The target is the SynChlorMet cassette protein ScmD from Methanomicrobiaceae, or possibly one domain of it: MTNADIKPVQNPQIIFREEFDDWAILFDPDTGEAYGLNPTGAWVWKLLDGKNSIEEICESIRGAFSDVPAGSPAEITTFIDELVEKGFAGQDVTPHGTG

The starting binder is an antibody Fv, numbered sequentially along each chain: VH: DVQLQESGPSLVKPSQTLSLTCSVTGDSLFFVRHSWIRKFPGNRLEYMGYVDFMGEPSYNPSLKSRISITRDTSKNQYYLDLNSVTTEDTATYYCANRAFRYWGQGTLVTVSA VL: DIVLTQSPATLSVTPGNSVSLSCRASQSIYYFLHWYQQKSHESPRLLIKYASRRLSGIPSRFRGRGRGTRFRLSINSVETEDFGMYFCQQYWGGIRTFGGGTKLEIK

Backbone model:
Amino acid sequence: MTNADIKPVQNPQIIFREEFDDWAILFDPDTGEAYGLNPTGAWVWKLLDGKNSIEEICESIRGAFSDVPAGSPAEITTFIDELVEKGFAGQDVTPHGTG
Amino acid sequence: DVQLQESGPSLVKPSQTLSLTCSVTGDSLFFVRHSWIRKFPGNRLEYMGYVDFMGEPSYNPSLKSRISITRDTSKNQYYLDLNSVTTEDTATYYCANRAFRYWGQGTLVTVSA
Amino acid sequence: DIVLTQSPATLSVTPGNSVSLSCRASQSIYYFLHWYQQKSHESPRLLIKYASRRLSGIPSRFRGRGRGTRFRLSINSVETEDFGMYFCQQYWGGIRTFGGGTKLEIK
């Protein structure tokens, strides 16, 4: 199974506050955890709607940020995995066709 | 270390208002949501609602006509008022915060004629 | 509301044996499920957050798994201190809900 079919989604409890210069803060009002986002991270966050695959998110980043040479799929995947691990985002995966 | 402690009457008559206080030490009402949860006889837990870091409440719809959750940040306390109680409101009442990581000891409130 | 259904309602086990407790959600809650233990005359104690993340100080014999709508809590080699109630709770919806609980008791 590849992760190509995974479409991450924001935890709806998370407060997103966008600052000047496209930086942002995520805040969990239940736990008190905060997480700072640079402009690339804020762009990724806005795409976590359950409808964009990791690959589509990467393509959107490349189209939006000409100076993202280290913004490879691996780095974007690592960032999304961190959000999932911290409870800021979730993934709903279906087992592939073997059981 | 975070500590939460419920206080209030243990016996309330039907049709009266149940009023409880949660005293918070080691944490602050300015940081996170602070909640009330109750446990009925038979071990069923019910989320009642919270007051958030801005003082705004949110309530379980099943209770919303009867419940009020307020706070006093100068005392670092928050409160539960439940109006028009019946015997079905007999439960152990808990305060909790930080996504229910921290709980008070609970206080049993019996509603009886 | 998101309904959580726990099964079985009661689970009898001899200490030393392993058990698995089930929690099923009425809709996907992704990983946003917490597990609590409540012993007699105590407050609930958070064991596992986000389906699989043990809190500091929770013994490694407690293991959570699952995602979406189906979740399990495993207790390997149950000890006498483990008997009590176990609740799942979802942290996805705007209104938090709890499962009905599983009572773990000595056989």

The site on the target spans a loop from Val9 to Gln13, a stretch from Phe27 to Gly32, and a helix end and loop from Val84 to Asp92. Structures and outcomes here are computed rather than measured, so any effect on binding may be mistaken. Each design modifies the incumbent, the best so far, and is compared with it.

Heavy-chain Arg98Lys with light-chain Tyr50Arg is predicted to bind far worse. In CDR-H3, Arg98 hydrogen-bonds to the target's Thr31 backbone, while Tyr50 in CDR-L2 rests on target Gly87. No reliable pose emerges, so neither change can be singled out.

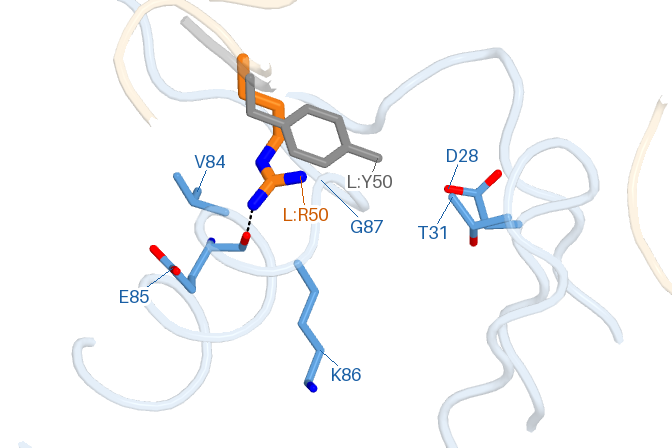
Light-chain Tyr50Arg, old side chain gray and new orange, with target residues including Glu85 and Gly87 in blue. Dashes in these pictures mark polar contacts in a single prediction; a bond that most other predictions lack is treated as absent in the text.

Heavy-chain Arg98Asn and Ala99Gly, with light-chain Tyr30Arg and Tyr91Thr, come out far behind in the prediction. The originals hold target Thr31, Asp30, the patch around Val9, and Asp28, respectively. With so much disturbed, the complex cannot be modelled confidently.

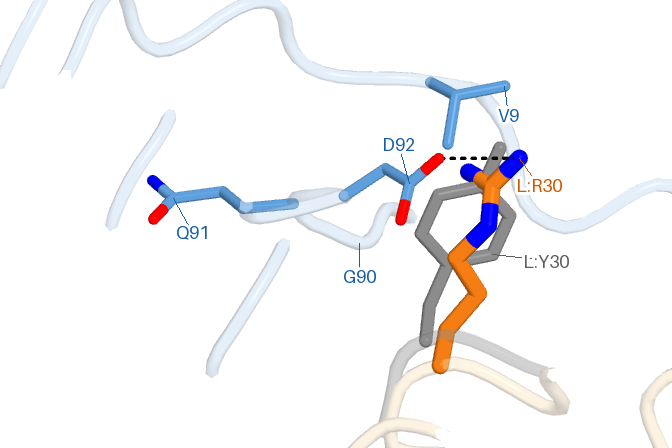
Light-chain Tyr30Arg with target Val9, Gly90, Gln91 and Asp92.

Pairing heavy-chain Arg98Tyr with light-chain Tyr31Trp is predicted to be very harmful. The pair removes the arginine that reaches target Thr31 and enlarges a CDR-L1 ring lying against target Val84. Crowding is possible, but the pose is too uncertain to tell.

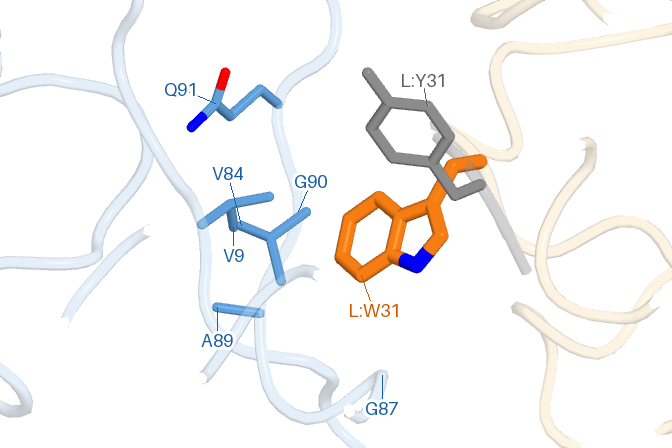
Light-chain Tyr31Trp with target Val84, Gly87 and Gly90.

Light-chain Ser28Arg and Tyr31Val are predicted to bind better, and become part of the incumbent. Arg28 turns serine's hydrogen bond to target Asp92 into a salt bridge, while Val31 leaves target Val84 and grazes Gly90 and Gln91. The charge pairing may outweigh the lost packing, though the changes are not tested separately.

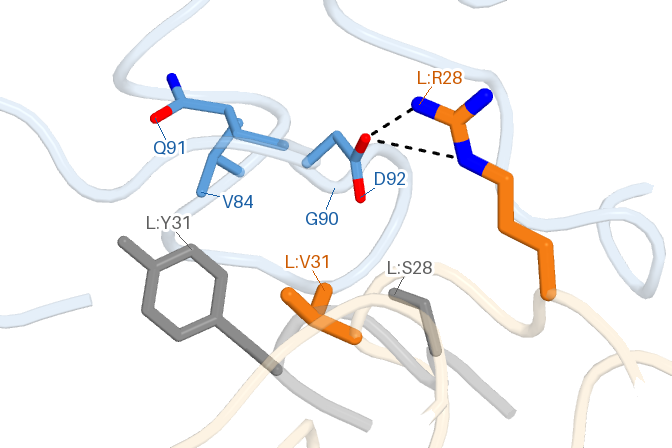
Light-chain Tyr31Val and Ser28Arg with target Val84, Gly90, Gln91 and Asp92.

With light-chain Arg28Tyr and Phe32Met, predicted binding is much worse. Tyr28 still touches target Asp92 but cannot form a salt bridge. Met32 keeps target Asn11 and trades Ala89 and Gly90 for Gly87, and light-chain Tyr91 loses its hydrogen bond to target Asp30. Both the charge and the flat ring may be missed.

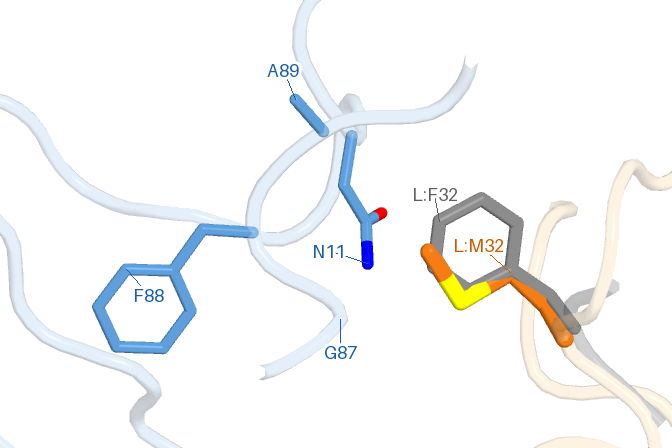
Light-chain Phe32Met with target Asn11, Gly87 and Ala89, the old binder laid onto the new pose.

Light-chain Tyr91Thr alone comes out ahead in the prediction and is kept. The CDR-L3 tyrosine packs against target Gln13 and Asp30 and hydrogen-bonds to the latter; threonine instead bonds to Gln13 through its backbone. A smaller side chain perhaps lets the loop settle better.

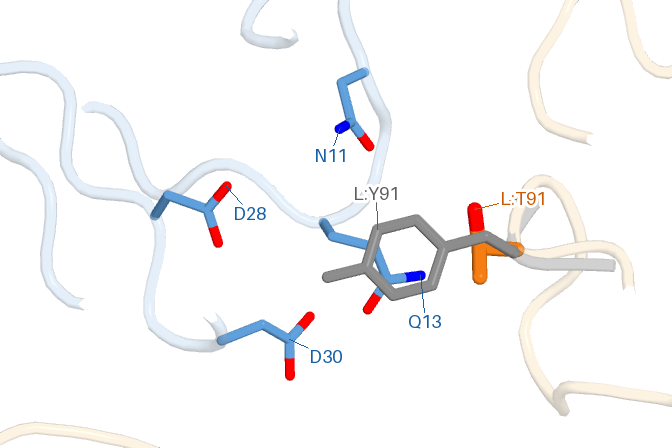
Light-chain Tyr91Thr with target Asn11, Gln13, Asp28 and Asp30.

Heavy-chain Arg33Asp, Phe53Leu and Arg98Lys, plus light-chain Arg28Tyr, are predicted to be very harmful, leaving no dependable pose. The replaced residues supply salt bridges to target Asp30 and Asp92, packing around Phe27, and the bond to Thr31. Heavy-chain Asp33 would put a negative charge beside target Asp30, making repulsion one plausible cause.

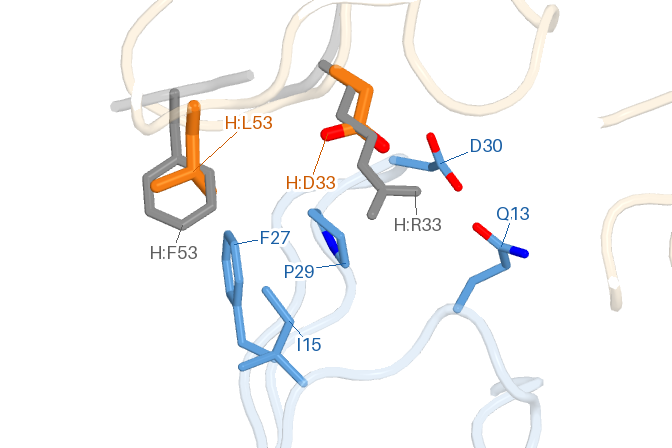
Heavy-chain Arg33Asp and Phe53Leu with target Gln13, Phe27, Pro29 and Asp30, the variant laid onto the incumbent's pose.

The prediction puts light-chain Val31Arg with Tyr50Pro far behind. Val31 sits against target Gly90, and Tyr50 bonds to target Asn11 while covering Gly87. Proline cannot supply that hydroxyl and may distort CDR-L2, but no trustworthy pose is available to confirm this.

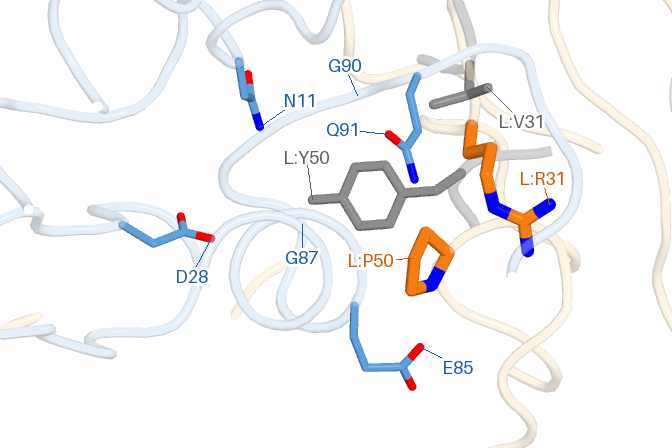
Light-chain Val31Arg and Tyr50Pro with target Asn11, Gly87 and Gly90.

Heavy-chain Val32Ala is predicted to be harmless but no improvement, so valine stays. In CDR-H1, valine packs against target Asp30 and Thr31, whereas alanine only brushes them. Nearby contacts are both gained and lost, suggesting that the interface can adjust to less bulk here.

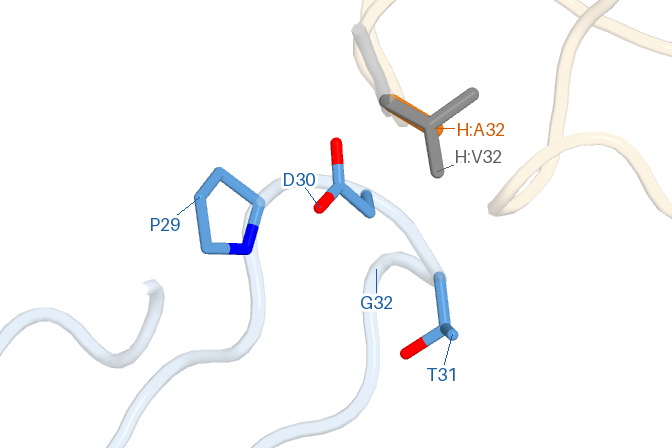
Heavy-chain Val32Ala with target Pro29, Asp30, Thr31 and Gly32.

Heavy-chain Phe53Leu with light-chain Arg53Lys is predicted to be helpful, and both are carried forward. In CDR-H2, leucine keeps target Phe27 but releases Ile15 and Pro29. In CDR-L2, lysine keeps a hydrogen bond to the target's Val84 backbone and packs there, giving up arginine's contacts with Glu85, including a salt bridge. These mostly reduced contacts do not explain the gain.

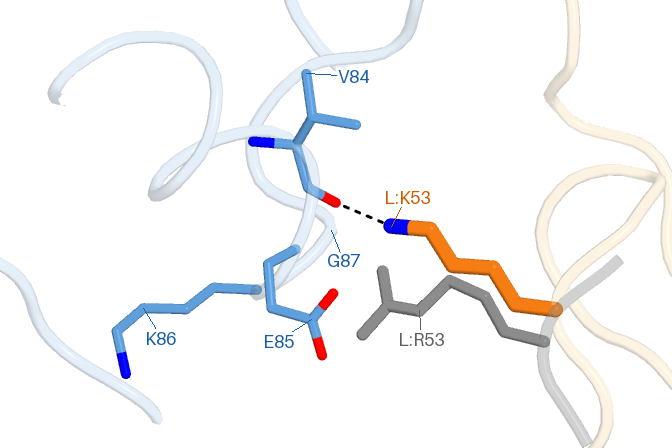
Light-chain Arg53Lys with target Val84, Glu85, Lys86 and Gly87.

Heavy-chain Arg101Glu with light-chain Tyr30Arg is predicted to bind far worse. Heavy-chain position 101 has no stable target contact either way. Light-chain Arg30 keeps target Val9 but loses Asp92, and light-chain Lys53 loses its bond to target Val84. The missing ring is the more visible suspect, though it is not isolated.

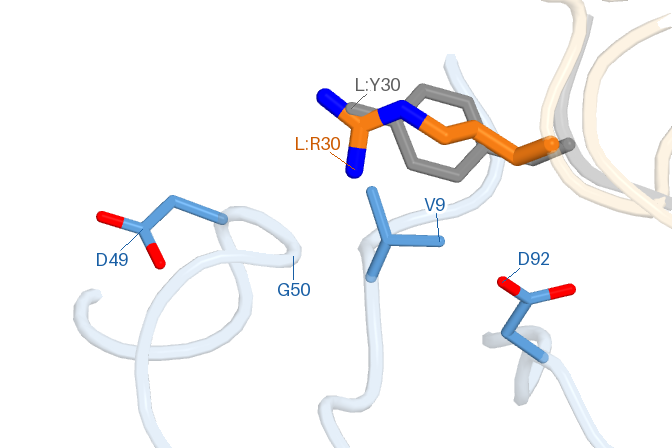
Light-chain Tyr30Arg with target Val9, Asp49, Gly50 and Asp92.

Light-chain Arg28Ala and Tyr30Leu come out behind in the prediction. Ala28 cannot reach target Asp92, which arginine only grazes in this model of the incumbent. Leu30 keeps target Val9 and exchanges Asp92 for Gly90 and Gln91, while light-chain Phe32 slips off target Val9 and Pro12. CDR-L1 may fit less well as a whole.

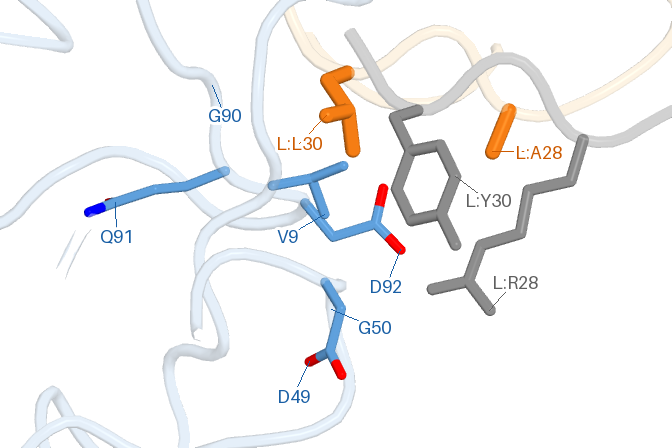
Light-chain Tyr30Leu and Arg28Ala with target Val9, Gly90, Gln91 and Asp92.

Predicted binding is much worse with heavy-chain Arg98Ile and light-chain Gly93Ala. Ile98 replaces the side-chain bond to target Thr31 with a backbone bond to Asp30, and Ala93 loses glycine's faint touch on target Gln13. These modest shifts hardly explain the drop; either substitution might strain its loop.

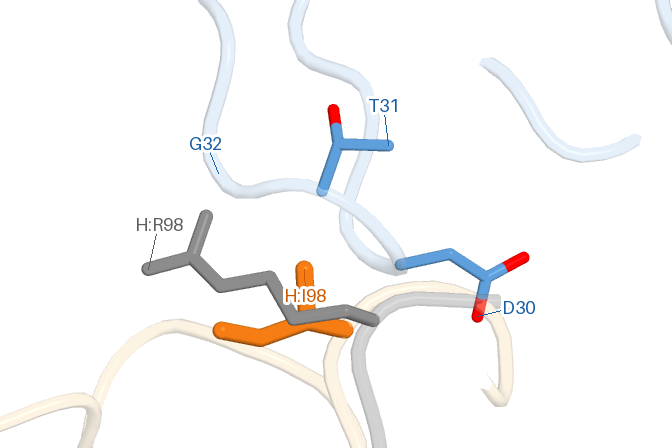
Heavy-chain Arg98Ile with target Asp30, Thr31 and Gly32.

Heavy-chain Arg33Met with light-chain Arg28Lys is predicted to be very harmful. Met33 preserves the packing and backbone bond to target Pro29, but loses the hydrogen bond to Gln13 and the salt bridge to Asp30. Since Lys28 does form a salt bridge with target Asp92, the lost heavy-chain arginine is the likelier cause.

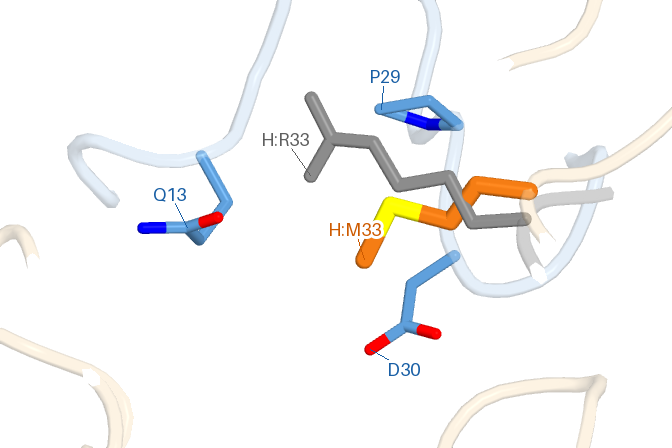
Heavy-chain Arg33Met with target Gln13, Pro29 and Asp30.

Heavy-chain Val32Met and Ala99Arg, with light-chain Phe32Thr and Trp92Met, fall far behind in the prediction. Two small residues beside target Asp30 grow, and two rings covering target Val9 and Pro12 disappear. Crowding and lost hydrophobic cover are both plausible, but no credible pose results.

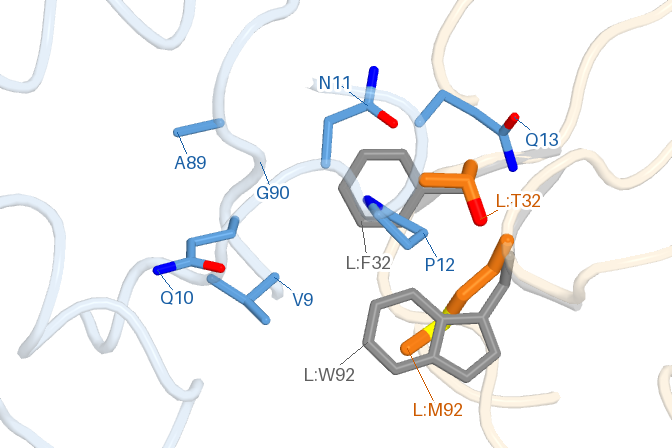
Light-chain Phe32Thr and Trp92Met with target Val9, Asn11 and Pro12, the variant laid onto the incumbent's pose.

Heavy-chain Phe31Arg, Met54Glu, Arg98Gly and Arg101Glu together are predicted to bind better, giving a new incumbent. Where Phe31 only skims the target, Arg31 takes over the bond to the Thr31 backbone from Arg98, and Gly98 just brushes target Asp30. Positions 54 and 101 make no lasting contact before or after. Heavy-chain Val32 and Leu53 gain packing on target Pro29, so the loops may sit closer, but no single change can be credited.

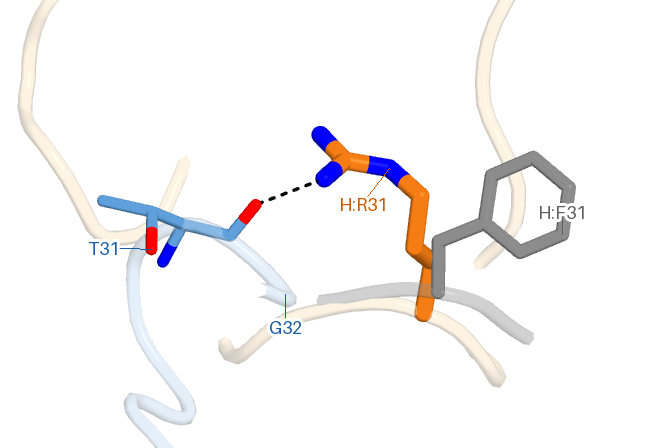
Heavy-chain Phe31Arg with target Thr31 and Gly32.

Light-chain Phe32Leu is predicted to bind worse. The ring spans target Val9, Asn11 and Pro12, while leucine reaches only Asn11. Light-chain Tyr50, Lys53 and Thr91 also lose hydrogen bonds to the target, suggesting that the ring helps position its neighbors.

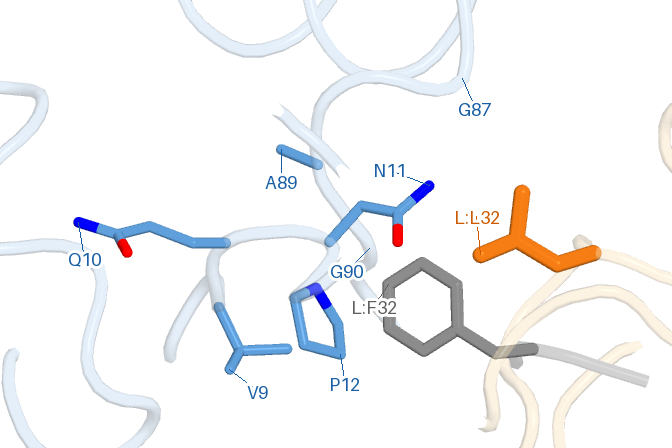
Light-chain Phe32Leu with target Val9, Asn11 and Pro12.

Heavy-chain Arg31Ser comes out about level in the prediction and is not adopted. Serine loses the bond to target Thr31 and only lightly touches Phe27, Pro29 and Gly32. That bond therefore seems dispensable in this setting, and is unlikely by itself to explain the earlier gain.

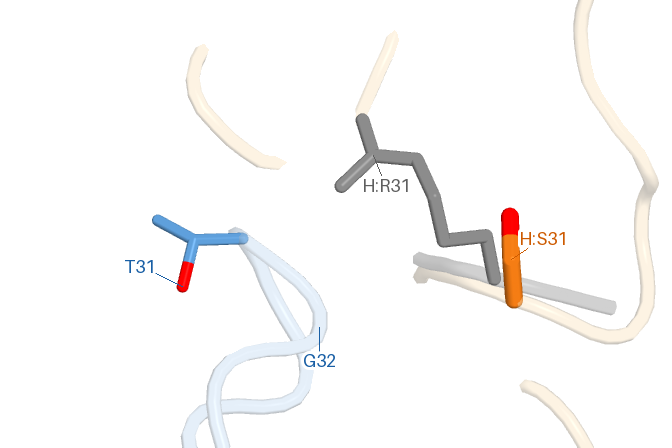
Heavy-chain Arg31Ser with target Thr31 and Gly32.

The best design carries heavy-chain Phe31Arg, Phe53Leu, Met54Glu, Arg98Gly and Arg101Glu, and light-chain Ser28Arg, Tyr31Val, Arg53Lys and Tyr91Thr. It has a confidently modelled interface and is predicted to bind far better than the start: VH: DVQLQESGPSLVKPSQTLSLTCSVTGDSLFRVRHSWIRKFPGNRLEYMGYVDLEGEPSYNPSLKSRISITRDTSKNQYYLDLNSVTTEDTATYYCANGAFEYWGQGTLVTVSA VL: DIVLTQSPATLSVTPGNSVSLSCRASQRIYVFLHWYQQKSHESPRLLIKYASKRLSGIPSRFRGRGRGTRFRLSINSVETEDFGMYFCQQTWGGIRTFGGGTKLEIK

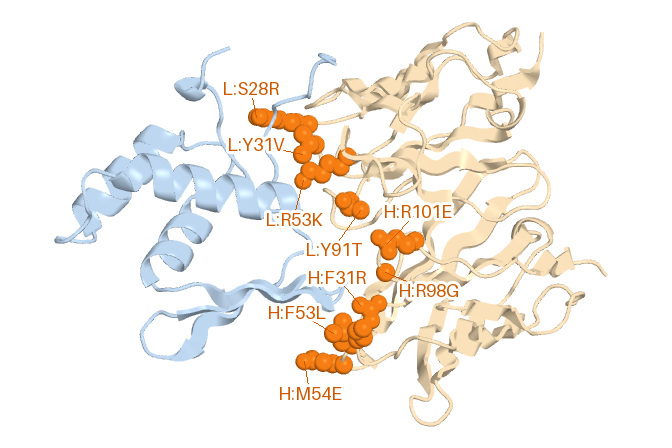
The whole final complex, target pale blue and binder pale orange, with side chains that differ from the start as orange spheres.

The predictions favor a binder that meets the target's acids with positive charge and covers its Val9–Pro12 loop with rings. Target Asp30 pairs with heavy-chain Arg33 and light-chain Arg96, and bonds to the backbone of heavy-chain Ala99; target Asp92 pairs with light-chain Arg28. The rings are light-chain Tyr30, Phe32 and Trp92, with the clearest evidence for Phe32. Light-chain Tyr50 and Lys53 offer hydrogen bonds to target Asn11 and the helix end, and heavy-chain Leu53 suffices against target Phe27 and Pro29.

Smaller side chains are favored at light-chain 91 and accepted at light-chain 31 and heavy-chain 31 and 32. At heavy-chain 98, glycine is the only replacement seen in an improved design, though none is tested alone. The predictions argue against removing heavy-chain Arg33, the charge at light-chain 28, or the rings at light-chain 30, 32 and 50, with the caution that most of those losses come in combination with other changes.